Side-chain edits in a minibinder against FabZ

The target was the bacterial 3-hydroxyacyl-[acyl-carrier-protein] dehydratase FabZ: MELDARQIMEILPHRYPLLLVDKILHMELGKRIVGVKNVSVNEPYFQGHFPGFPLMPGVYILEAMAQVGGILMIKSLDLQVGKYAVVFAGIDEARFKKPVFPGDQLLLELEVISLKKTLSKMKGVAKVNGQVVAEAVLYAAARELSEITRKDS

The starting design was a minibinder of 76 residues: GKEEQIFEFYYMFNDLFIELLKNAGDKKARKKIAKKFEKLLKKANKVDNDAVKAFALVFYQFAEMYLGEFAAFYDN

Here is the predicted structure of the unmutated complex.
Amino acid sequence: MELDARQIMEILPHRYPLLLVDKILHMELGKRIVGVKNVSVNEPYFQGHFPGFPLMPGVYILEAMAQVGGILMIKSLDLQVGKYAVVFAGIDEARFKKPVFPGDQLLLELEVISLKKTLSKMKGVAKVNGQVVAEAVLYAAARELSEITRKDS
Amino acid sequence: GKEEQIFEFYYMFNDLFIELLKNAGDKKARKKIAKKFEKLLKKANKVDNDAVKAFALVFYQFAEMYLGEFAAFYDN
């Protein structure tokens, strides 16, 4: 199953400049997903121009992986679109192996280790030109937005 | 040199962010980590390197976003 940016925006609440995933290339429910992030010089975290030194922060690579994993979680658990929040619950074994620069295309590969009603554990690997640039084990929690406590007048 | 300063602060901010993600549901840990981010931003602002100051602010703002999201999700 492939998804374009419009279809992704129907699943994830993220918008510019926080939506990092451009497309989904492959999704096997309950098992694995492959997403794409094209890294552009125009992205907000490149502000403050370093002479000769635009570097994508590792934290944004992890966020991109988490967004791809979130799509898989939402679709695999059949969570009602637009009514759930999916948030980091934890991270293990994060490694940043190679720098990522403007012009790179990240392939974001997530594989389910454990998928439960409100919790997921996935192995994430980010690649540029077939080479691993980052990896981590990502934990996510899901919760209905209506159940998140807010004080309203 | 100036490039080395950038990498030093980049790795320090990155490590703090990893620590934050590991402790997303732990309110007490998040408060300690938030103070570490504040101290690191303060150190970055004292360095004579505009690139370090600029990306430190971006990293700090990104960390503040996660702190708010985690508080909203986990703290009631």

The binder laid its first and third helices across a largely nonpolar site. At one end, binder Ile6, Phe7, Tyr10, Phe55 and Phe59 met the target loop carrying Phe50, Phe53 and Pro57. In the middle, binder Phe17, Phe62 and Tyr66 faced the target helix bearing Val59, Tyr60 and Glu63. At the other end, binder Leu21, Phe70, Phe73 and Tyr74 rested on target strands that included Val87, Phe88 and Arg143.

All structures and outcomes here were computed, not measured in an assay. Each candidate was compared with its parent, the best design up to that point.

The first candidate carried Phe73Ile, and predicted affinity fell. In the parent, this third-helix phenylalanine lay against target Ala85, Val87, Ala141, Ala142 and Arg143, with a backbone hydrogen bond to Arg143. A beta-branched side chain may have fitted poorly there, but the candidate could not be placed reliably on the target, so its contacts were unknown.

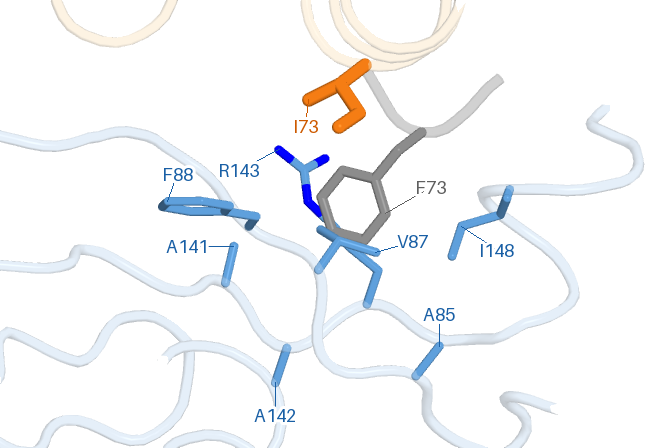
Phe73Ile, with the old side chain in gray, the new one in orange, and target residues including Val87, Ala141 and Arg143 in blue. Dashes in these pictures mark polar contacts in a single prediction; some don't hold up in repeat predictions, and the text doesn't count them.

Val52Met was predicted to bind worse. This third-helix valine had no consistent contact with the target, and the methionine candidate had no dependable bound arrangement. The contacts therefore offered no explanation.

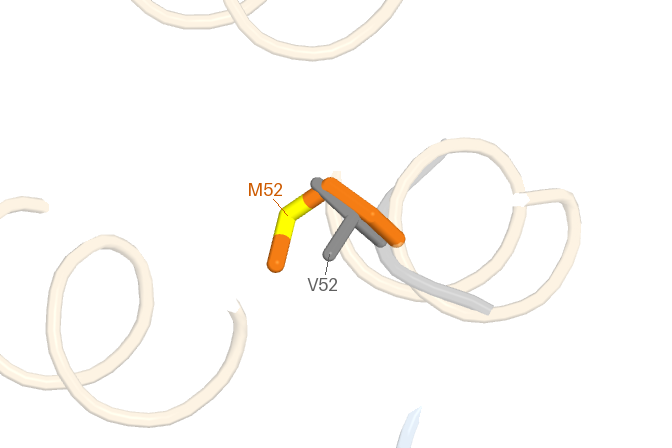
Val52Met, with no target residue close enough to be drawn.

With Lys22Leu, in the first helix, predicted affinity dropped. The lysine had leaned on target Ile91. Leucine might seem a natural partner for that nonpolar residue, but the candidate's position on the target was uncertain, leaving the cause of the loss open.

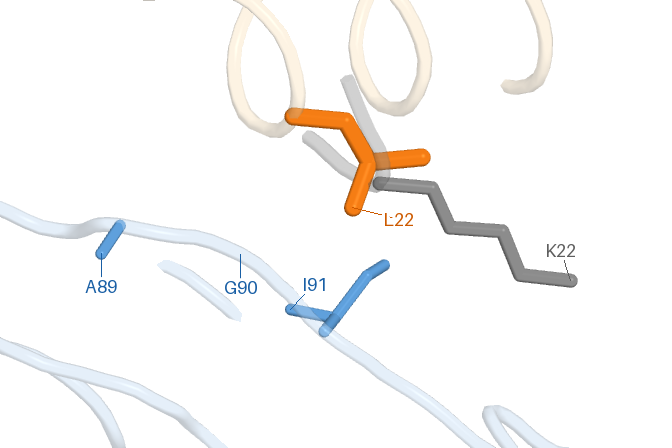
Lys22Leu beside target Ala89, Gly90 and Ile91.

Ile6Leu lowered predicted affinity. The first-helix isoleucine had touched the ring of target Phe50. Leucine has the same volume but branches farther from the backbone, so shape may have mattered, although no trustworthy complex emerged to support that inference.

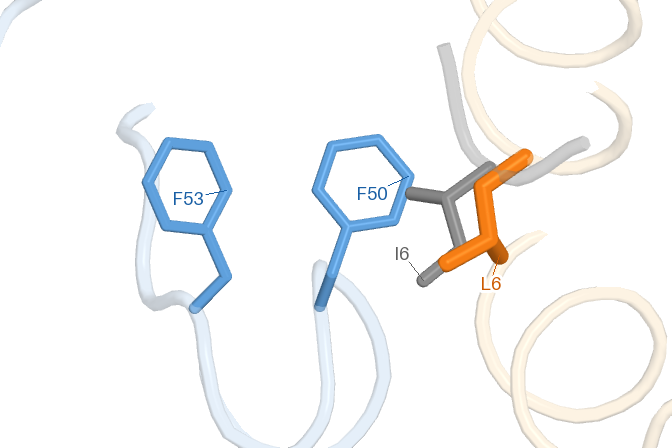
Ile6Leu beside target Phe50 and Phe53.

The Ala24Phe candidate was predicted to bind worse than its parent. The alanine sat in a binder loop, against target Ala89. A phenyl ring may have needed more room than was available, but the new contacts could not be assigned with confidence.

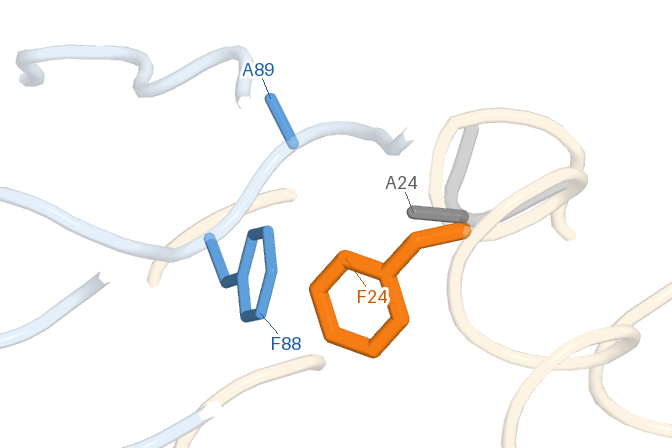
Ala24Phe near target Phe88 and Ala89.

Predicted affinity fell with Phe73Tyr. The edit added a hydroxyl to the ring lying against target Val87 and Ala141, and burying such a group without a partner is generally costly. That reading was tentative, since the candidate's binding mode was unresolved. The starting design remained the parent.

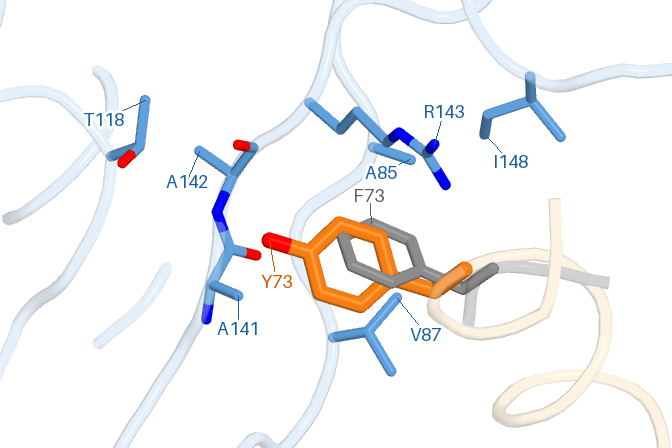
Phe73Tyr laid onto the earlier design's pose, near target Val87, Thr118, Ala141 and Arg143.

With Phe62Ile, predicted affinity rose sharply. The third-helix phenylalanine had contacted target Val59, Tyr60 and Glu63, whereas isoleucine kept Tyr60 and reached Pro57. Contacts also shifted along the first helix: binder Glu3 gained target Phe53, binder Phe7 gained target Leu55 and Pro99, and binder Ile6 lost target Phe50. The smaller side chain probably let the whole binder seat more comfortably. This candidate became the parent.

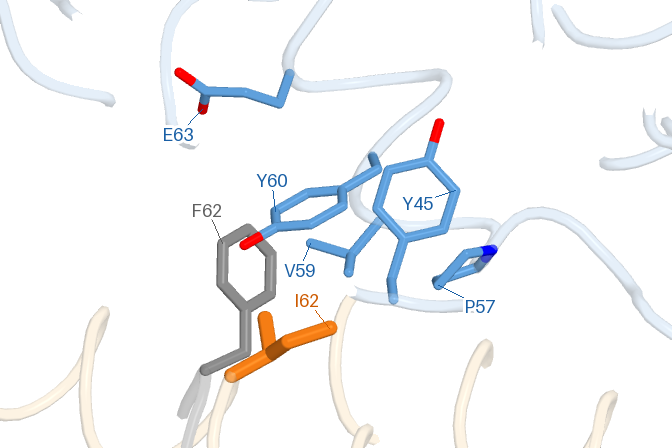
Phe62Ile among target Tyr45, Pro57, Val59, Tyr60 and Glu63.

Ile62Tyr was predicted to bind far worse. Tyrosine kept target Tyr60 but exchanged Pro57 for Tyr45, and binder Leu21 lost its contact with target Leu62. Both aromatic residues had now fared much worse than isoleucine, suggesting that this spot suited a compact aliphatic group. Ile62 was retained.

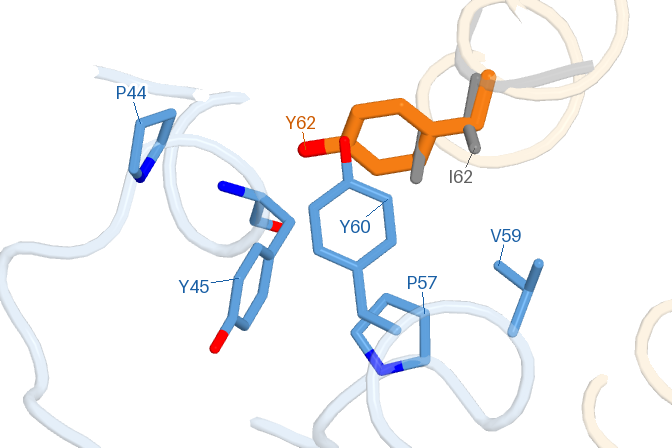
Ile62Tyr near target Tyr45, Pro57 and Tyr60.

Phe59Glu, one turn back along the third helix, raised predicted affinity. Glutamate lay against target Pro57, just as phenylalanine had. Binder Tyr10 gained packing against target Gly58 while losing its packing and hydrogen bond with Met56, and binder Asn14 lost a hydrogen bond to the target Gly58 backbone. These exchanges did not clearly explain the gain, though a slimmer, polar side chain may have been easier to accommodate. The edit was carried forward.

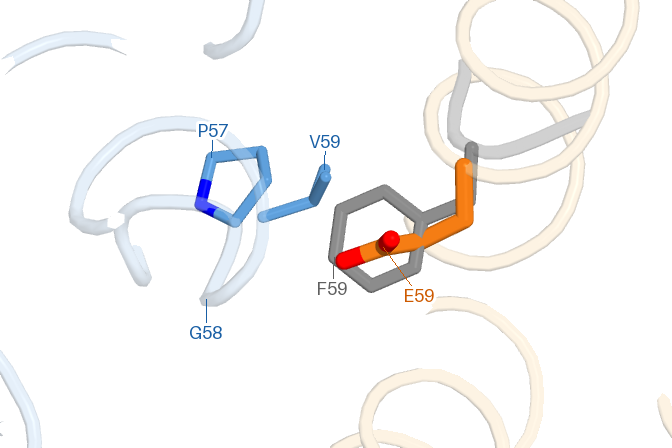
Phe59Glu beside target Pro57, Gly58 and Val59.

Phe7Leu left predicted affinity about the same. Leucine preserved the first-helix contact with target Phe53 but no longer reached Leu55 or Pro99, which suggested that those contacts added little. Elsewhere, binder Lys22 traded packing against target Ile91 for a hydrogen bond to its backbone. The parent was kept.

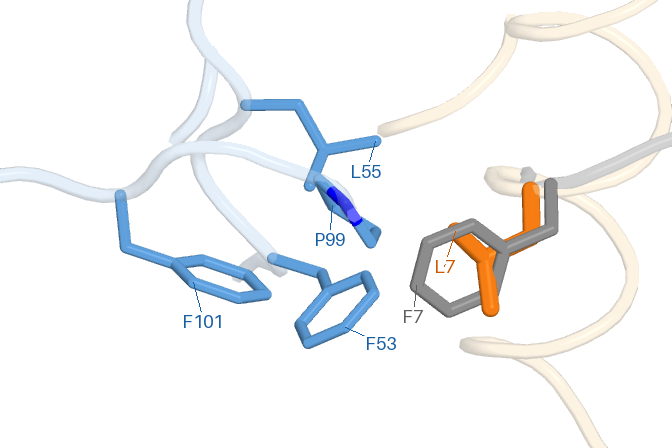
Phe7Leu among target Phe53, Leu55, Pro99 and Phe101.

The Phe55Gly candidate was predicted to bind better. The phenylalanine had only grazed target His49 and Leu55, whereas glycine formed a main-chain hydrogen bond with the backbone of target Gly48. Binder Ile6 regained target Phe50, and binder Tyr10 gained target His49 and Phe50. In exchange, binder Lys22, Val58 and Glu59 lost their packing against target Ile91, Tyr45 and Pro57, respectively. Glycine usually destabilizes a helix, but here removing the side chain apparently let the third helix approach the target loop. This candidate became the parent.

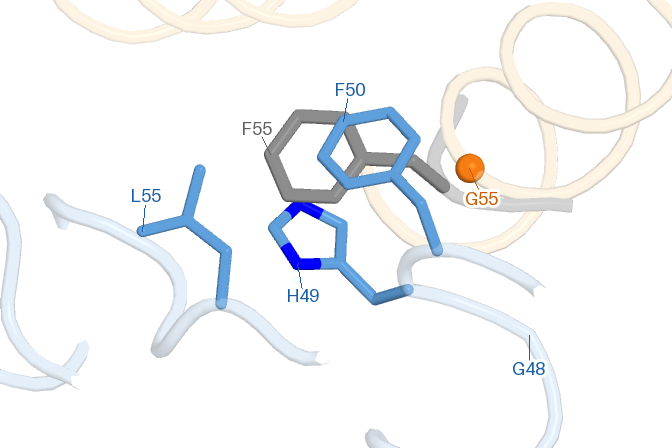
Phe55Gly beside target Gly48, His49, Phe50 and Leu55.

With Glu59Gln, predicted affinity held steady. In the new parent, Glu59 lay against target His49 and hydrogen-bonded to it. Glutamine did both as well, while binder Asn14 regained its bond to the target Gly58 backbone. The negative charge thus seemed unnecessary, but the edit offered no advantage and was set aside.

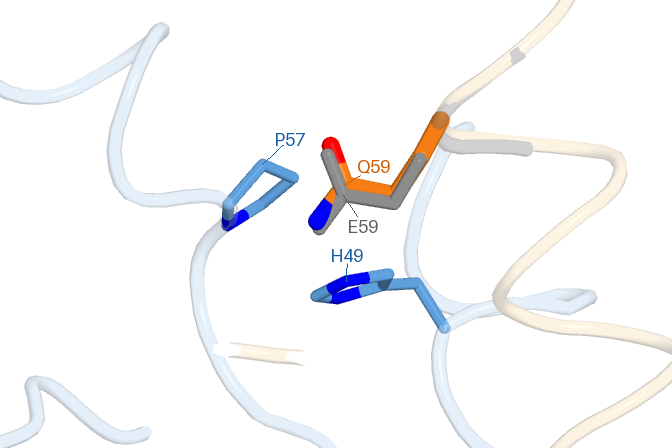
Glu59Gln near target His49 and Pro57.

Phe7Leu, tried on the parent that now carried Gly55, made no appreciable difference to predicted affinity. Leucine again kept target Phe53 and gave up Leu55 and Pro99, while binder Tyr11 and Ala51 picked up target Phe96 and Pro51, respectively. A nonpolar contact with Phe53 appeared sufficient in both parents. Phe7 stayed.

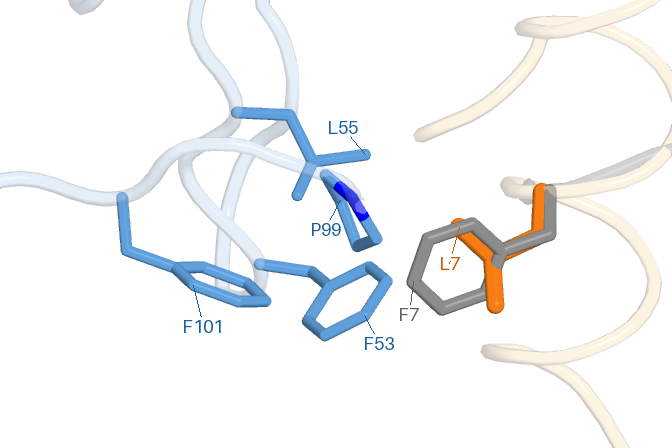
Phe7Leu with target Phe53, Leu55, Pro99 and Phe101.

Tyr66Asn was predicted to bind about as well as the parent. The third-helix tyrosine had touched target Val59 and Phe88 and hydrogen-bonded to Glu63, yet asparagine made no lasting contact. Binder Ile62 gained target Val59, and binder Asn14 bonded to the target Gly58 backbone. Either these gains compensated or the tyrosine contributed less than its contacts implied. The edit was not adopted.

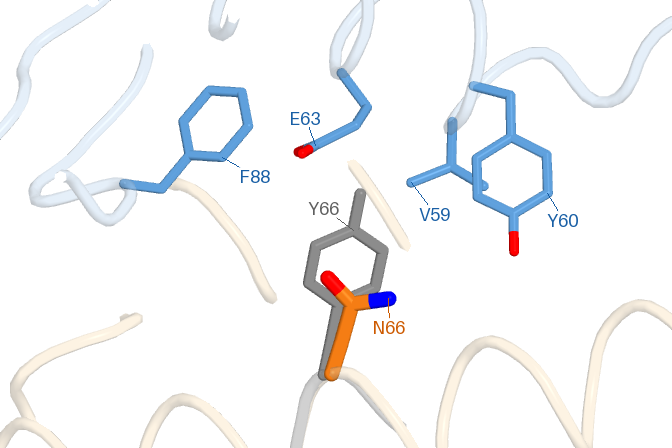
Tyr66Asn near target Val59, Tyr60, Glu63 and Phe88.

Predicted affinity fell with Gly55Tyr. Tyrosine rested on target His49, but the main-chain bond to Gly48 disappeared. Binder Ile6 and Tyr10 lost the loop contacts that had come with glycine, while binder Val58, Glu59 and Ile62 gained target Tyr45, Pro57 and Val59, respectively. This near reversal of Phe55Gly supported the inference that a ring here held the helix away from the loop. Gly55 remained.

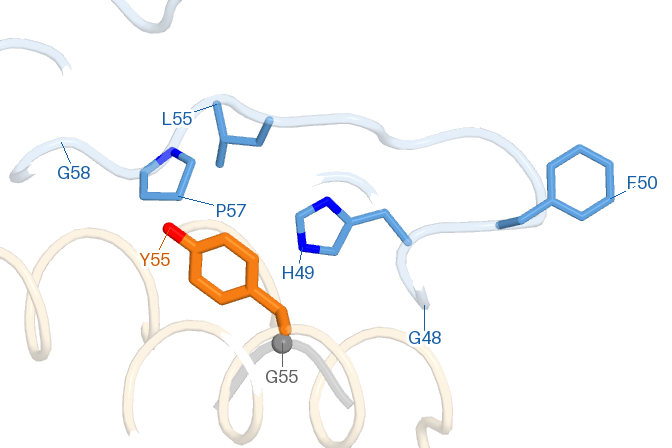
Gly55Tyr near target Gly48, His49, Phe50 and Pro57.

Phe73Ala left predicted affinity essentially unchanged. Alanine lost the packing against target Ala141, Arg143 and Ile148 but kept Val87 and the backbone hydrogen bond to Arg143, and binder Tyr74 also reached target Val87. The ring seemed dispensable, so the losses with isoleucine and tyrosine may have reflected awkward shape or chemistry, although those edits were made in a different parent. Phe73 was retained.

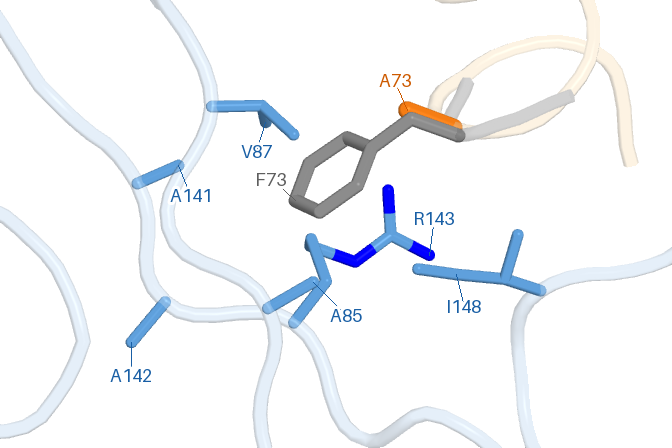
Phe73Ala near target Val87, Ala141, Arg143 and Ile148.

For Glu59Asp, predicted affinity was about level with the parent's. The shorter acid still touched target His49 and hydrogen-bonded to it. Binder Tyr10 lost its packing and hydrogen bond with target Gly58, whose backbone bonded to binder Asn14 instead. The exact length of the polar side chain appeared to matter little, and the parent stood.

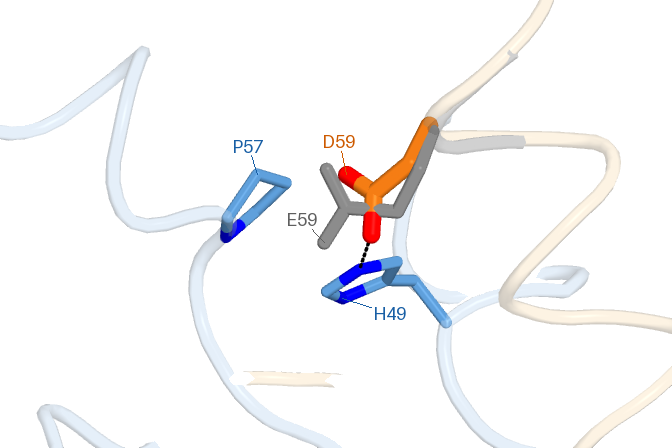
Glu59Asp beside target His49 and Pro57.

Lys22Met had little effect on predicted affinity. In this parent, lysine only brushed the target strand from Ala89 to Asp92, while methionine settled against Ile91. Since leucine had not helped in the starting design either, a more nonpolar side chain seemed to offer nothing here. Lys22 was kept.

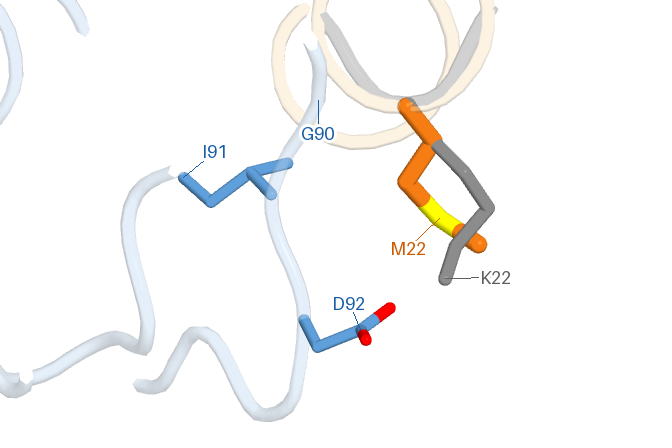
Lys22Met beside target Gly90, Ile91 and Asp92.

The best design overall carried Phe55Gly/Phe59Glu/Phe62Ile and was predicted to bind far better than the start, with a confidently modelled interface. Its sequence was: GKEEQIFEFYYMFNDLFIELLKNAGDKKARKKIAKKFEKLLKKANKVDNDAVKAGALVEYQIAEMYLGEFAAFYDN

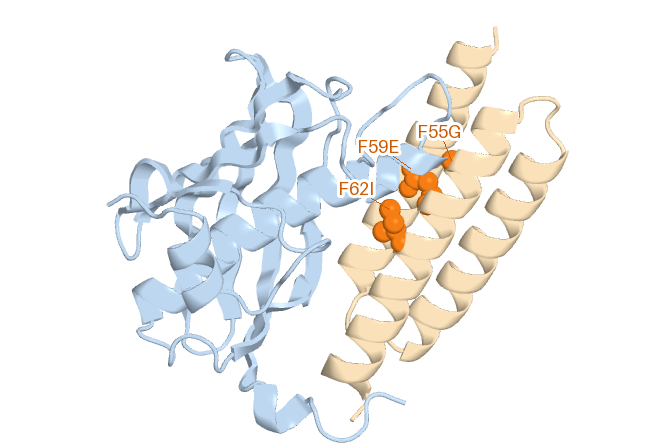
The final complex, with the target in pale blue, the binder in pale orange and the Phe55Gly/Phe59Glu/Phe62Ile positions as orange spheres.

Against this target, the predictions favored a third helix free of aromatic bulk where it faced the stretch from target Gly48 to Tyr60. Binder position 62 did best with a compact aliphatic residue against target Pro57 and Tyr60. Position 55 did best with glycine, whose backbone could reach target Gly48. Position 59 suited a polar partner for target His49, with glutamate, glutamine and aspartate about equal.

Around these positions, the modelled interface rested on binder Tyr10 in the target loop, binder Ile6 and Phe7 around target Phe53, and binder Leu21, Phe70, Phe73 and Tyr74 on the target strands. Of these, positions 10, 21, 70 and 74 were never edited, so their importance was inferred from contacts alone. In the best design, the rings at binder positions 7, 66 and 73 could each be replaced singly at little predicted cost. The predictions disfavored leucine at 6 or 22, phenylalanine at 24, methionine at 52, and isoleucine or tyrosine at 73, though these were tested only in the starting design. Most consistently, they favored keeping aromatic rings out of binder positions 55, 59 and 62.